A binder for this site on the protein component of ribonuclease P from Planctomycetota faces a mixed chemical problem. Aromatic side chains lie among serines, an aspartate and several basic residues, spread over helices, strands and loops. A partner must cover the nonpolar surface while compensating the polar groups for the water they lose.

The target sequence was: MPAAGAENKRFPKSHRLSSDREFQSVFTTRHRRESGPLLVYGKPNERQHPRLGLSVSRKAGGAVRRVKIKRHLREGFRTLLPQFRAAFDFIVVVRPHRPLKSEDYQRNLETAMRKVVQEWKPVPDEAPDHSPGC

The starting design, a 92-residue minibinder, was: GLSAEEIRAIYDSMPPPNDRANARLRRYFRQFARQQGVEIEINEDDREDMAEHPEELVEEEEELKHVTIADILALGRHSGEFMRHLAPLLLQ

A model of the two together, with the target as the first chain:
Amino acid sequence: MPAAGAENKRFPKSHRLSSDREFQSVFTTRHRRESGPLLVYGKPNERQHPRLGLSVSRKAGGAVRRVKIKRHLREGFRTLLPQFRAAFDFIVVVRPHRPLKSEDYQRNLETAMRKVVQEWKPVPDEAPDHSPGC
Amino acid sequence: GLSAEEIRAIYDSMPPPNDRANARLRRYFRQFARQQGVEIEINEDDREDMAEHPEELVEEEEELKHVTIADILALGRHSGEFMRHLAPLLLQ
């Protein structure tokens, strides 16, 4: 129903991760959750909105197939933005899988992103007690 | 020294990360560039390599605190293309 005014259908650059430092920063948190063929890493950022980086395995298909997967994920991310006010940087790693419908990509993306946000734990500055003995 | 444009041009001309030696060379060069204040934009091959080898990123944090041109040259010795065409640019 609300489809009017979709002039900027492009995935805006401000919402993309593209640099070495950006990818490394998110991957090294090791904070990741899975849903279907998607493994989603995430880290809080200091911006006013979430950002997305994509890594689609060459084993997921040929170039045309991978472009379609990326398009589905970008569309899903845009659809989810109004409900994702949490300012996280996400990297979506897409593993080899059988082709899915657009709705299935969006559902898996939403599921994994919600887990990443909801289950984020602050980095402990110390382990004050209960270190496991040998 | 090298300009940001030259650093990016060298990176764009390096062998792709199609084996572990090339991948390591590319990672060390990205850290060198970062030390020079140059942000490298990684391509899809780099992204896939990072996703497939996350353990190497952790090693990188500890091993790559200070990367020199000598480190880059040592890692690039396996590639004749790198040594003939790119190494001289690093030595100017």
């Amino acid at each position: 129903m609300p489809a009017a005014g979709a002039e900027n259908k492009r995935f805006p650059k401000s919402h993309r991760l593209s640099s070495d430092r950006e990818f490394q920063s998110v991957f090294t948190t090791r904070h990741r959750r899975e849903s279907g063929p998607l493994l989603v890493y995430g880290k809080p950022n200091e911006r006013q909105h979430p950002r997305l980086g994509l890594s689609v395995s060459r084993k997921a298909g040929g170039a045309v197939r991978r472009v379609k997967i990326k398009r589905h994920l970008r569309e899903g991310f845009r659809t989810l933005l109004p409900q994702f006010r949490a300012a996280f940087d996400f990297i979506v790693v897409v593993r080899p899988h059988r082709p899915l419908k657009s709705e299935d990509y969006q559902r898996n993306l939403e599921t994994a992103m919600r887990k990443v946000v909801q289950e984020w734990k602050p980095v402990p500055d110390e382990a004050p007690d209960h270190s496991p003995g040998c | 020294g090298l300009s940001a444009e030259e650093i990016r041009a060298i990176y764009d001309s390096m062998p792709p990360p199609n084996d572990r030696a090339n991948a390591r060379l590319r990672r060390y060069f990205r850290q060198f560039a970062r030390q020079q204040g140059v942000e490298i934009e990684i391509n899809e091959d780099d992204r896939e390599d990072m996703a497939e080898h996350p353990e190497e990123l952790v090693e990188e944090e500890e091993e790559l605190k200070h990367v020199t041109i000598a480190d880059i040259l040592a890692l690039g010795r396996h590639s004749g293309e790198f040594m003939r065409h790119l190494a001289p640019l690093l030595l100017q």

Every structure and binding outcome here was computed, with the outcomes judged from predicted interfaces rather than measured. Each design made one substitution in the binder and was compared with the parent sequence, the best design up to that point.

## Design 1: Glu48→Gln

Glu48→Gln, in the binder's third helix, was predicted to be harmful. Glutamate had packed against target Ser57 and hydrogen-bonded to it. Glutamine kept the packing but bonded to the backbone of target Ser57 and Arg58. The two side chains are similar in size, which suggests that the negative charge mattered beside this basic stretch. The starting design remained the parent sequence.

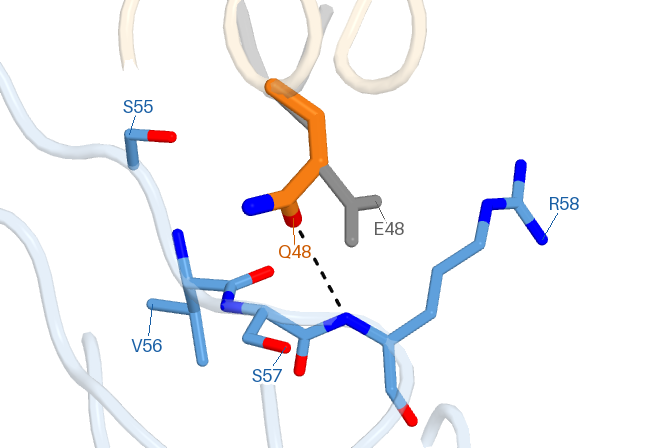
Glu48→Gln beside target Val56, Ser57 and Arg58, with the old side chain gray, the new one orange and target residues blue. Throughout, dashed lines are the polar contacts of just the one model drawn; the text follows the consensus of the predictions, so the two can differ.

## Design 2: Ala51→Gln

Computed binding went down with Ala51→Gln, also in the third helix. Glutamine rested on target Phe27 and Val93, as alanine had. Elsewhere, binder Met50 reached target Asp20, but binder Glu48 lost target Ser57, and the backbone hydrogen bond between binder Ile40 and target Asp20 disappeared. The longer side chain may have nudged the binder out of position. Alanine stayed.

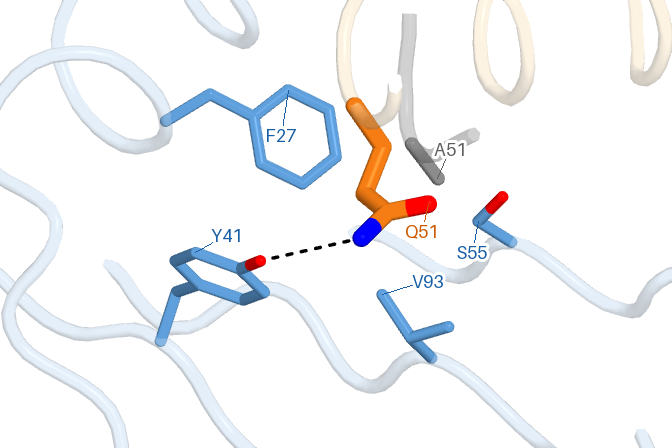
Ala51→Gln with target Phe27, Tyr41, Ser55 and Val93.

## Design 3: Ala51→Val

Ala51→Val made the design much less likely to bind, by the model. No reliable arrangement of the complex emerged, so there were no new contacts to inspect. Valine suits the nonpolar character of target Phe27 and Val93, but it branches close to the backbone and is less comfortable in a helix. Shape probably counted for more than hydrophobicity, and alanine was again retained.

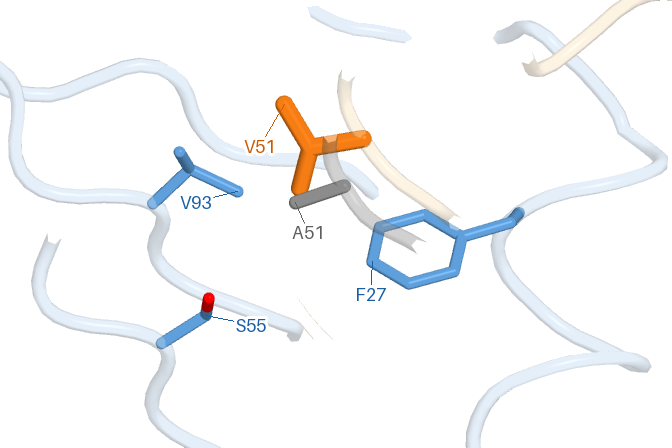
Ala51→Val with target Phe27, Ser55 and Val93.

## Design 4: Glu48→Arg

The charge reversal Glu48→Arg was computed to be unfavorable. Arginine gave up target Ser57, bonded to the backbone of target Val56 and lay against target Arg58, bringing its positive charge near both that residue and target Arg66. Binder Val58 gained contact with target Arg30, while binder Glu41 lost target Ser18 and binder Arg47 lost its bond to target Leu54. Together with the glutamine result, this suggested a preference for an acid, and Glu48 was kept.

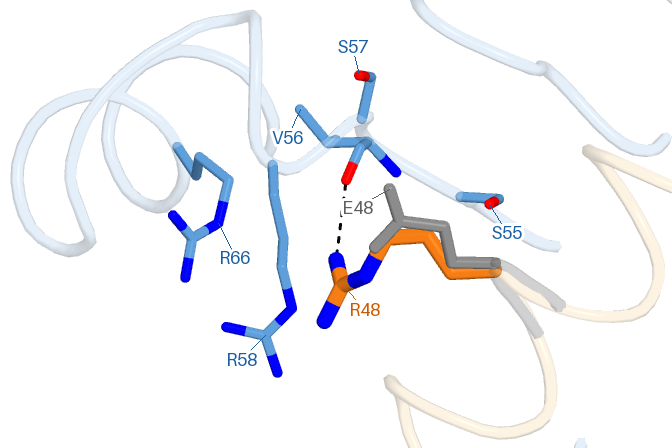
Glu48→Arg among target Val56, Ser57, Arg58 and Arg66.

## Design 5: Ile42→Phe

Ile42→Phe, in the loop after the binder's second helix, was predicted to be very harmful. Isoleucine had nestled against target Ser19, Asp20 and Phe23 while its backbone bonded to that of target Ser18. With phenylalanine, the model could not place the binder with confidence. A rigid ring may have been too large for a spot where the two backbones approach so closely. The parent sequence was unchanged.

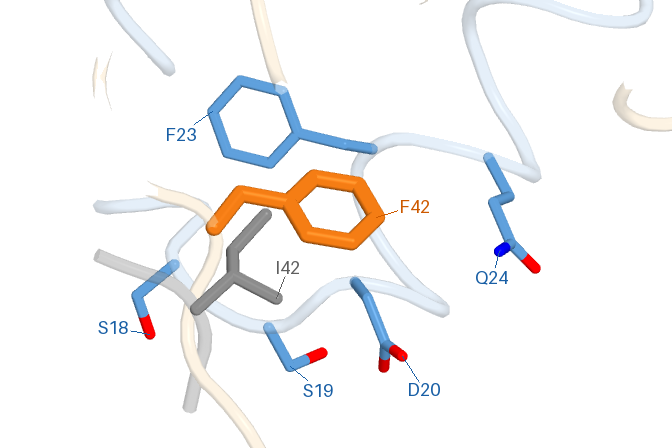
Ile42→Phe with target Ser18, Ser19, Asp20 and Phe23.

## Design 6: Arg34→Lys

With Arg34→Lys, in the second helix, computed binding fell sharply. Arginine had formed a salt bridge with target Asp20 while lying near the like charge of target Arg21. The lysine design yielded no dependable complex even though the charge was preserved. Lysine carries a more concentrated charge and offers different hydrogen-bond geometry, but the contacts did not establish a cause. Arginine remained.

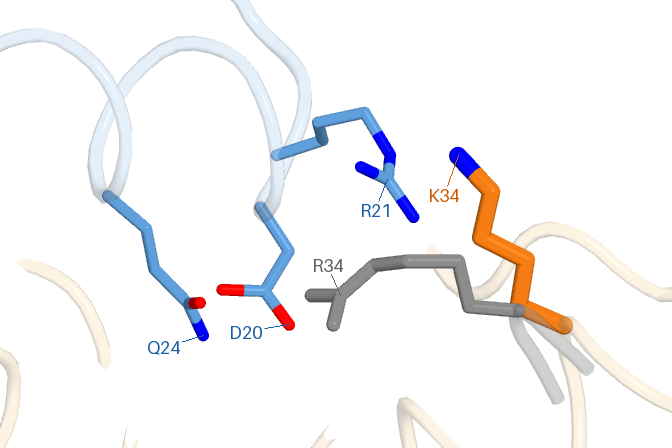
Arg34→Lys near target Asp20, Arg21 and Gln24.

## Design 7: Ala51→Glu

By the model, Ala51→Glu left the design less likely to bind. Glutamate kept target Phe27 and exchanged target Val93 for packing and a hydrogen bond with target Tyr41. Meanwhile, binder Glu39, Ile40 and Arg47 lost their hydrogen bonds to target Ser19, Asp20 and Leu54, respectively. Every larger residue tried here had fared worse, consistent with a position that needed little more than a methyl group. Alanine was kept.

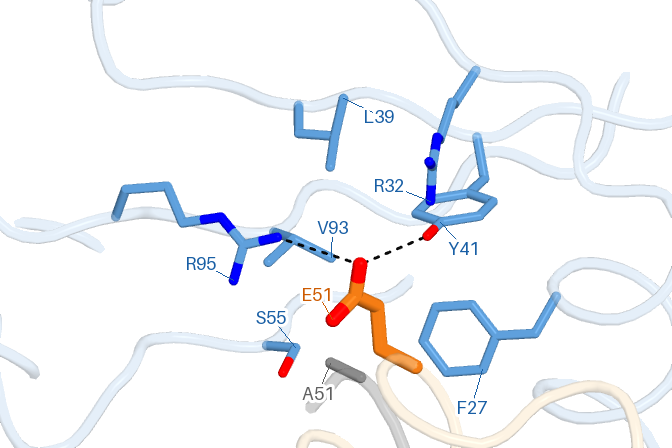
Ala51→Glu with target Phe27, Tyr41 and Val93 among the surrounding residues.

## Design 8: Arg30→Glu

Arg30→Glu, in the binder's second helix, was computed to be strongly unfavorable. The arginine had lain against target Asp20 and formed a salt bridge with it. The variant had no trustworthy docking position, plausibly because an attraction had been replaced by repulsion between carboxylates. A reversal alone could not separate the loss of one from the arrival of the other. The substitution was discarded.

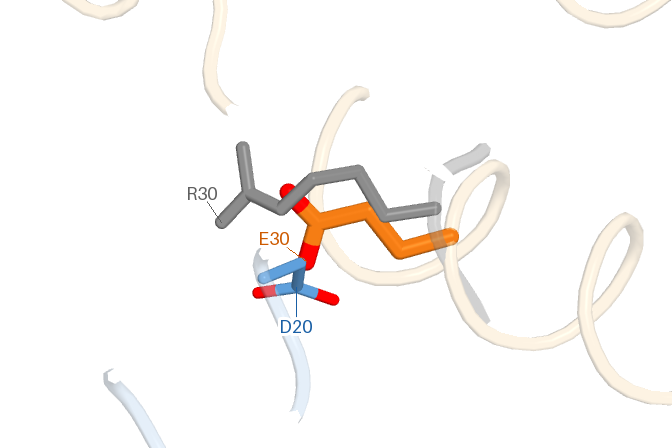
Arg30→Glu beside target Asp20, with the variant laid onto the earlier design's pose.

## Design 9: Arg47→Ile

Arg47→Ile, in the third helix, was predicted to be harmless, with no clear gain. Arginine had packed on target Phe23 and bonded to the backbone of target Leu54. Isoleucine lost that bond but lay against both Phe23 and target Ser55. Binder Glu39 and Ile40 also lost hydrogen bonds, and binder Glu41 left target Ser18. Nonpolar packing apparently could compensate, so a positive charge was not essential here. The parent sequence kept arginine.

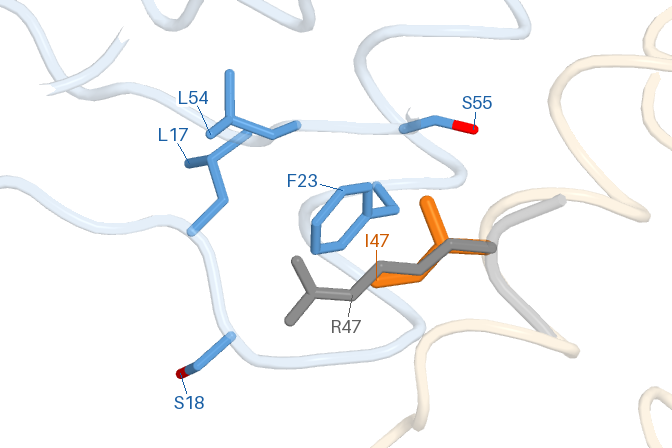
Arg47→Ile with target Phe23, Leu54 and Ser55.

## Design 10: Glu44→Gln

Computed binding declined with Glu44→Gln, at the start of the third helix. The salt bridge to target Lys70 gave way to a hydrogen bond with the backbone of target Val56, and binder Val58 picked up target Arg30. These new contacts apparently did not repay the loss of an ion pair on this basic part of the surface. Glutamate stayed.

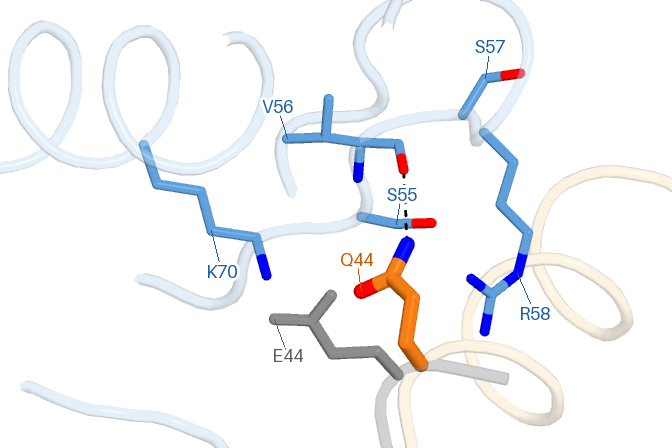
Glu44→Gln with target Val56, Arg58 and Lys70.

## Design 11: Arg34→Met

Arg34→Met left computed binding about where it was. Methionine gave up the salt bridge with target Asp20 and packed against target Arg21, without the like-charge encounter that arginine had brought. The backbone bond from binder Ile40 to Asp20 was also lost. Relief of repulsion may have balanced these losses, and a missing salt bridge alone could therefore not explain the earlier lysine result. Arginine was retained.

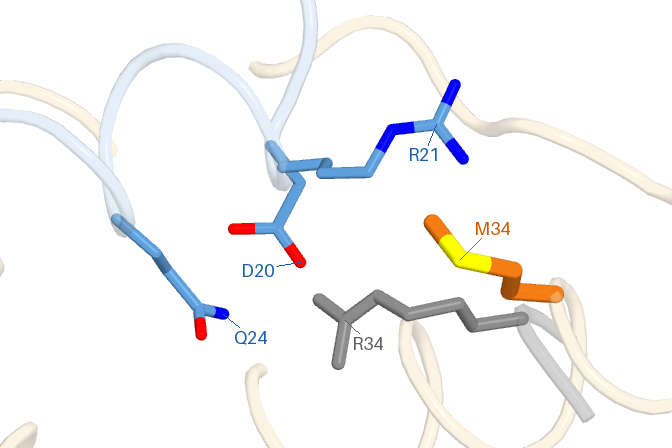
Arg34→Met near target Asp20, Arg21 and Gln24.

## Design 12: Arg47→Lys

Arg47→Lys was computed to be unfavorable. Lysine still lay on target Phe23, and its own backbone bonded to target Ser55, but the bond to target Leu54 was gone. Since isoleucine had managed without that bond, lysine may have been a poor compromise, bringing a charge into the interface without arginine's hydrogen bond or isoleucine's nonpolar packing. It was not carried forward.

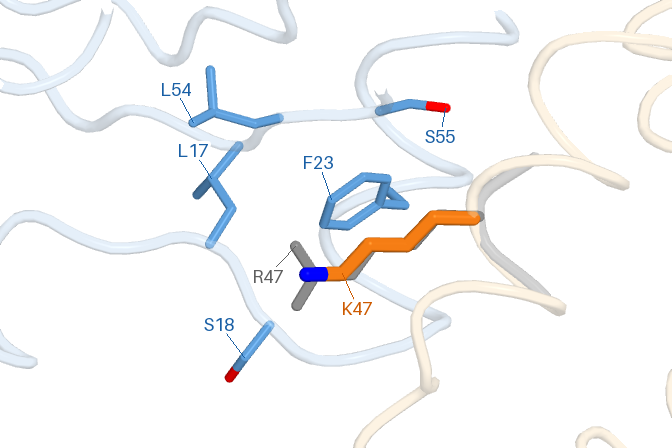
Arg47→Lys with target Phe23, Leu54 and Ser55.

## Design 13: Glu39→Asp

Glu39→Asp, in the loop after the second helix, was predicted to be very helpful. Glutamate had packed against and hydrogen-bonded to target Ser19. Aspartate kept a hydrogen bond to Ser19, added bonds to the backbone of target Asp20 and Arg21, and packed against Arg21.

These target residues begin a helix, where backbone NH groups lack partners within the helix and welcome a carboxylate. The shorter side chain probably placed its charge well enough to cap that end, outweighing the nearby negative charge of Asp20. This design became the parent sequence.

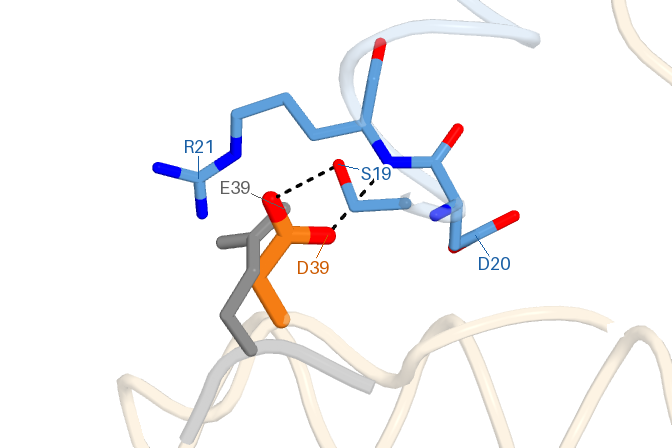
Glu39→Asp with target Ser19, Asp20 and Arg21.

## Design 14: Arg47→Lys with Asp39 present

Repeated in the new parent sequence, Arg47→Lys again lowered computed binding. Arginine had bonded to the backbone of target Leu54 and, through its own backbone, to target Ser55. Lysine kept only the packing on target Phe23, and binder Glu41 lost contact with target Ser18. The same result in both backgrounds suggested that charge alone did not satisfy this position. Arginine stayed.

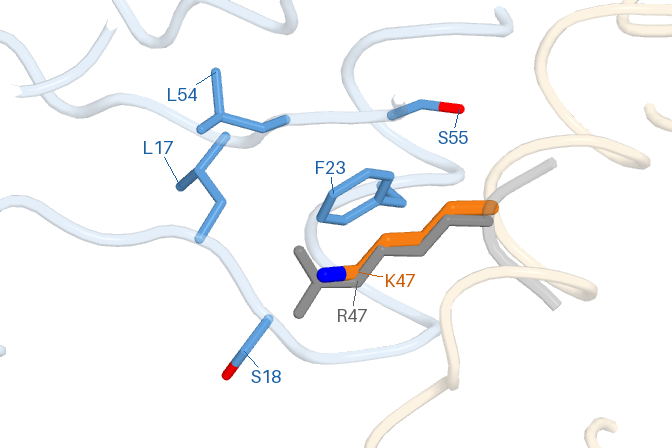
Arg47→Lys in the Asp39 design, with target Phe23, Leu54 and Ser55.

## Design 15: Asp39→Tyr

The model made binding much less likely after Asp39→Tyr. Tyrosine bonded to target Ser18 and lay against target Ser19, abandoning the backbone of Asp20 and Arg21. Binder Asp45 gained packing on target Arg58, but binder Arg34, Ile40 and Glu41 lost contacts with target Gln24, Asp20 and Ser18, respectively. A bulky neutral ring presumably could not cap the helix as a short carboxylate did. Aspartate was kept.

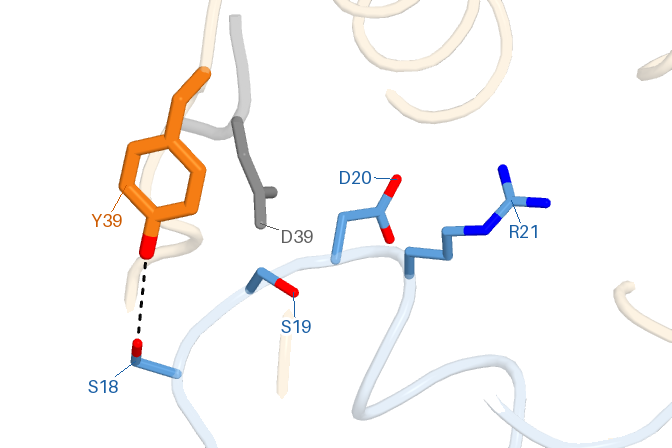
Asp39→Tyr with target Ser18, Ser19, Asp20 and Arg21.

## Design 16: Arg47→Trp

Arg47→Trp sent computed binding far down, and the binder could no longer be placed reliably. Arginine had fitted between target Phe23 and the strand carrying Leu54 and Ser55. Isoleucine had been tolerated there in the earlier background, so size and rigidity were likelier problems than lost charge. The parent sequence stood.

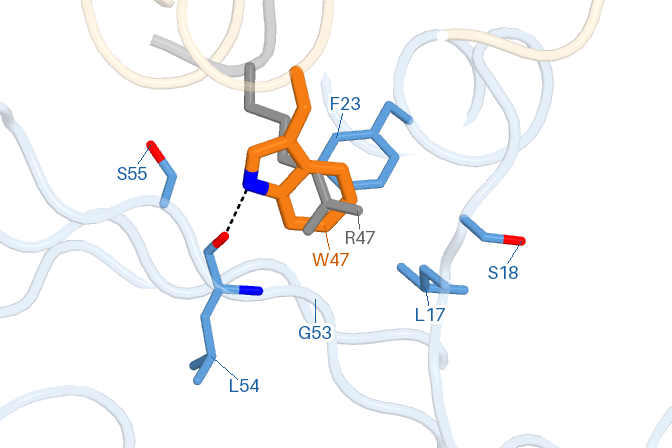
Arg47→Trp with target Leu17, Phe23, Leu54 and Ser55.

## Design 17: Gln31→Arg

Gln31→Arg, in the second helix, was computed to be favorable. Glutamine had made no consistent contact, and arginine only grazed target Asp20 and Gln24. Binder Val58 gained target Arg30, as it had in some unfavorable designs, and binder Glu41 lost target Ser18. The contacts did not explain the gain, although extra positive charge near Asp20 may have contributed. The substitution was carried forward.

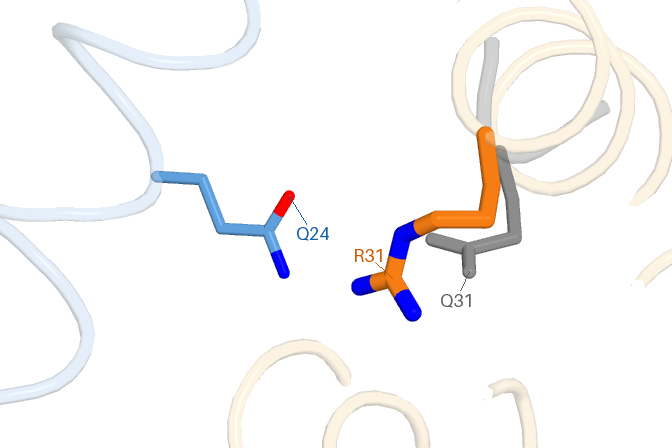
Gln31→Arg near target Gln24.

## What the target wants from a binder

The best design carried Gln31→Arg + Glu39→Asp. It had a confidently modelled interface and was predicted to bind far better than the starting design.

Its sequence was: GLSAEEIRAIYDSMPPPNDRANARLRRYFRRFARQQGVDIEINEDDREDMAEHPEELVEEEEELKHVTIADILALGRHSGEFMRHLAPLLLQ

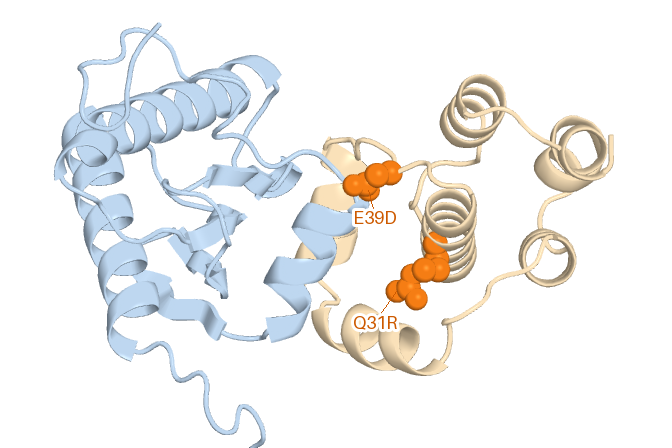
The whole final complex, with the target pale blue, the binder pale orange and the side chains that differ from the start as orange spheres.

Around the target helix beginning at Asp20, the predictions favored a short carboxylate at binder position 39 to meet the exposed backbone, and arginine at binder position 30 to pair with Asp20. Arginine at 31 helped from the periphery, while position 34 accepted arginine or methionine. On the basic side, they favored glutamates at binder positions 44 and 48, facing target Arg66, Lys70 and Ser57. Binder Asp45, paired with target Arg58, was never varied.

Over target Phe23, Phe27 and Val93, the predictions favored a close fit, with isoleucine at binder position 42, arginine or isoleucine at 47, and alanine at 51. Binder Met50 and Leu57 completed this packing but went untested. The changes to avoid, by the model, were aromatic bulk at binder positions 39, 42 and 47, enlargement of 51, loss of the acids at 44 and 48, an acid at 30, and lysine as a stand-in for arginine at 34 or 47.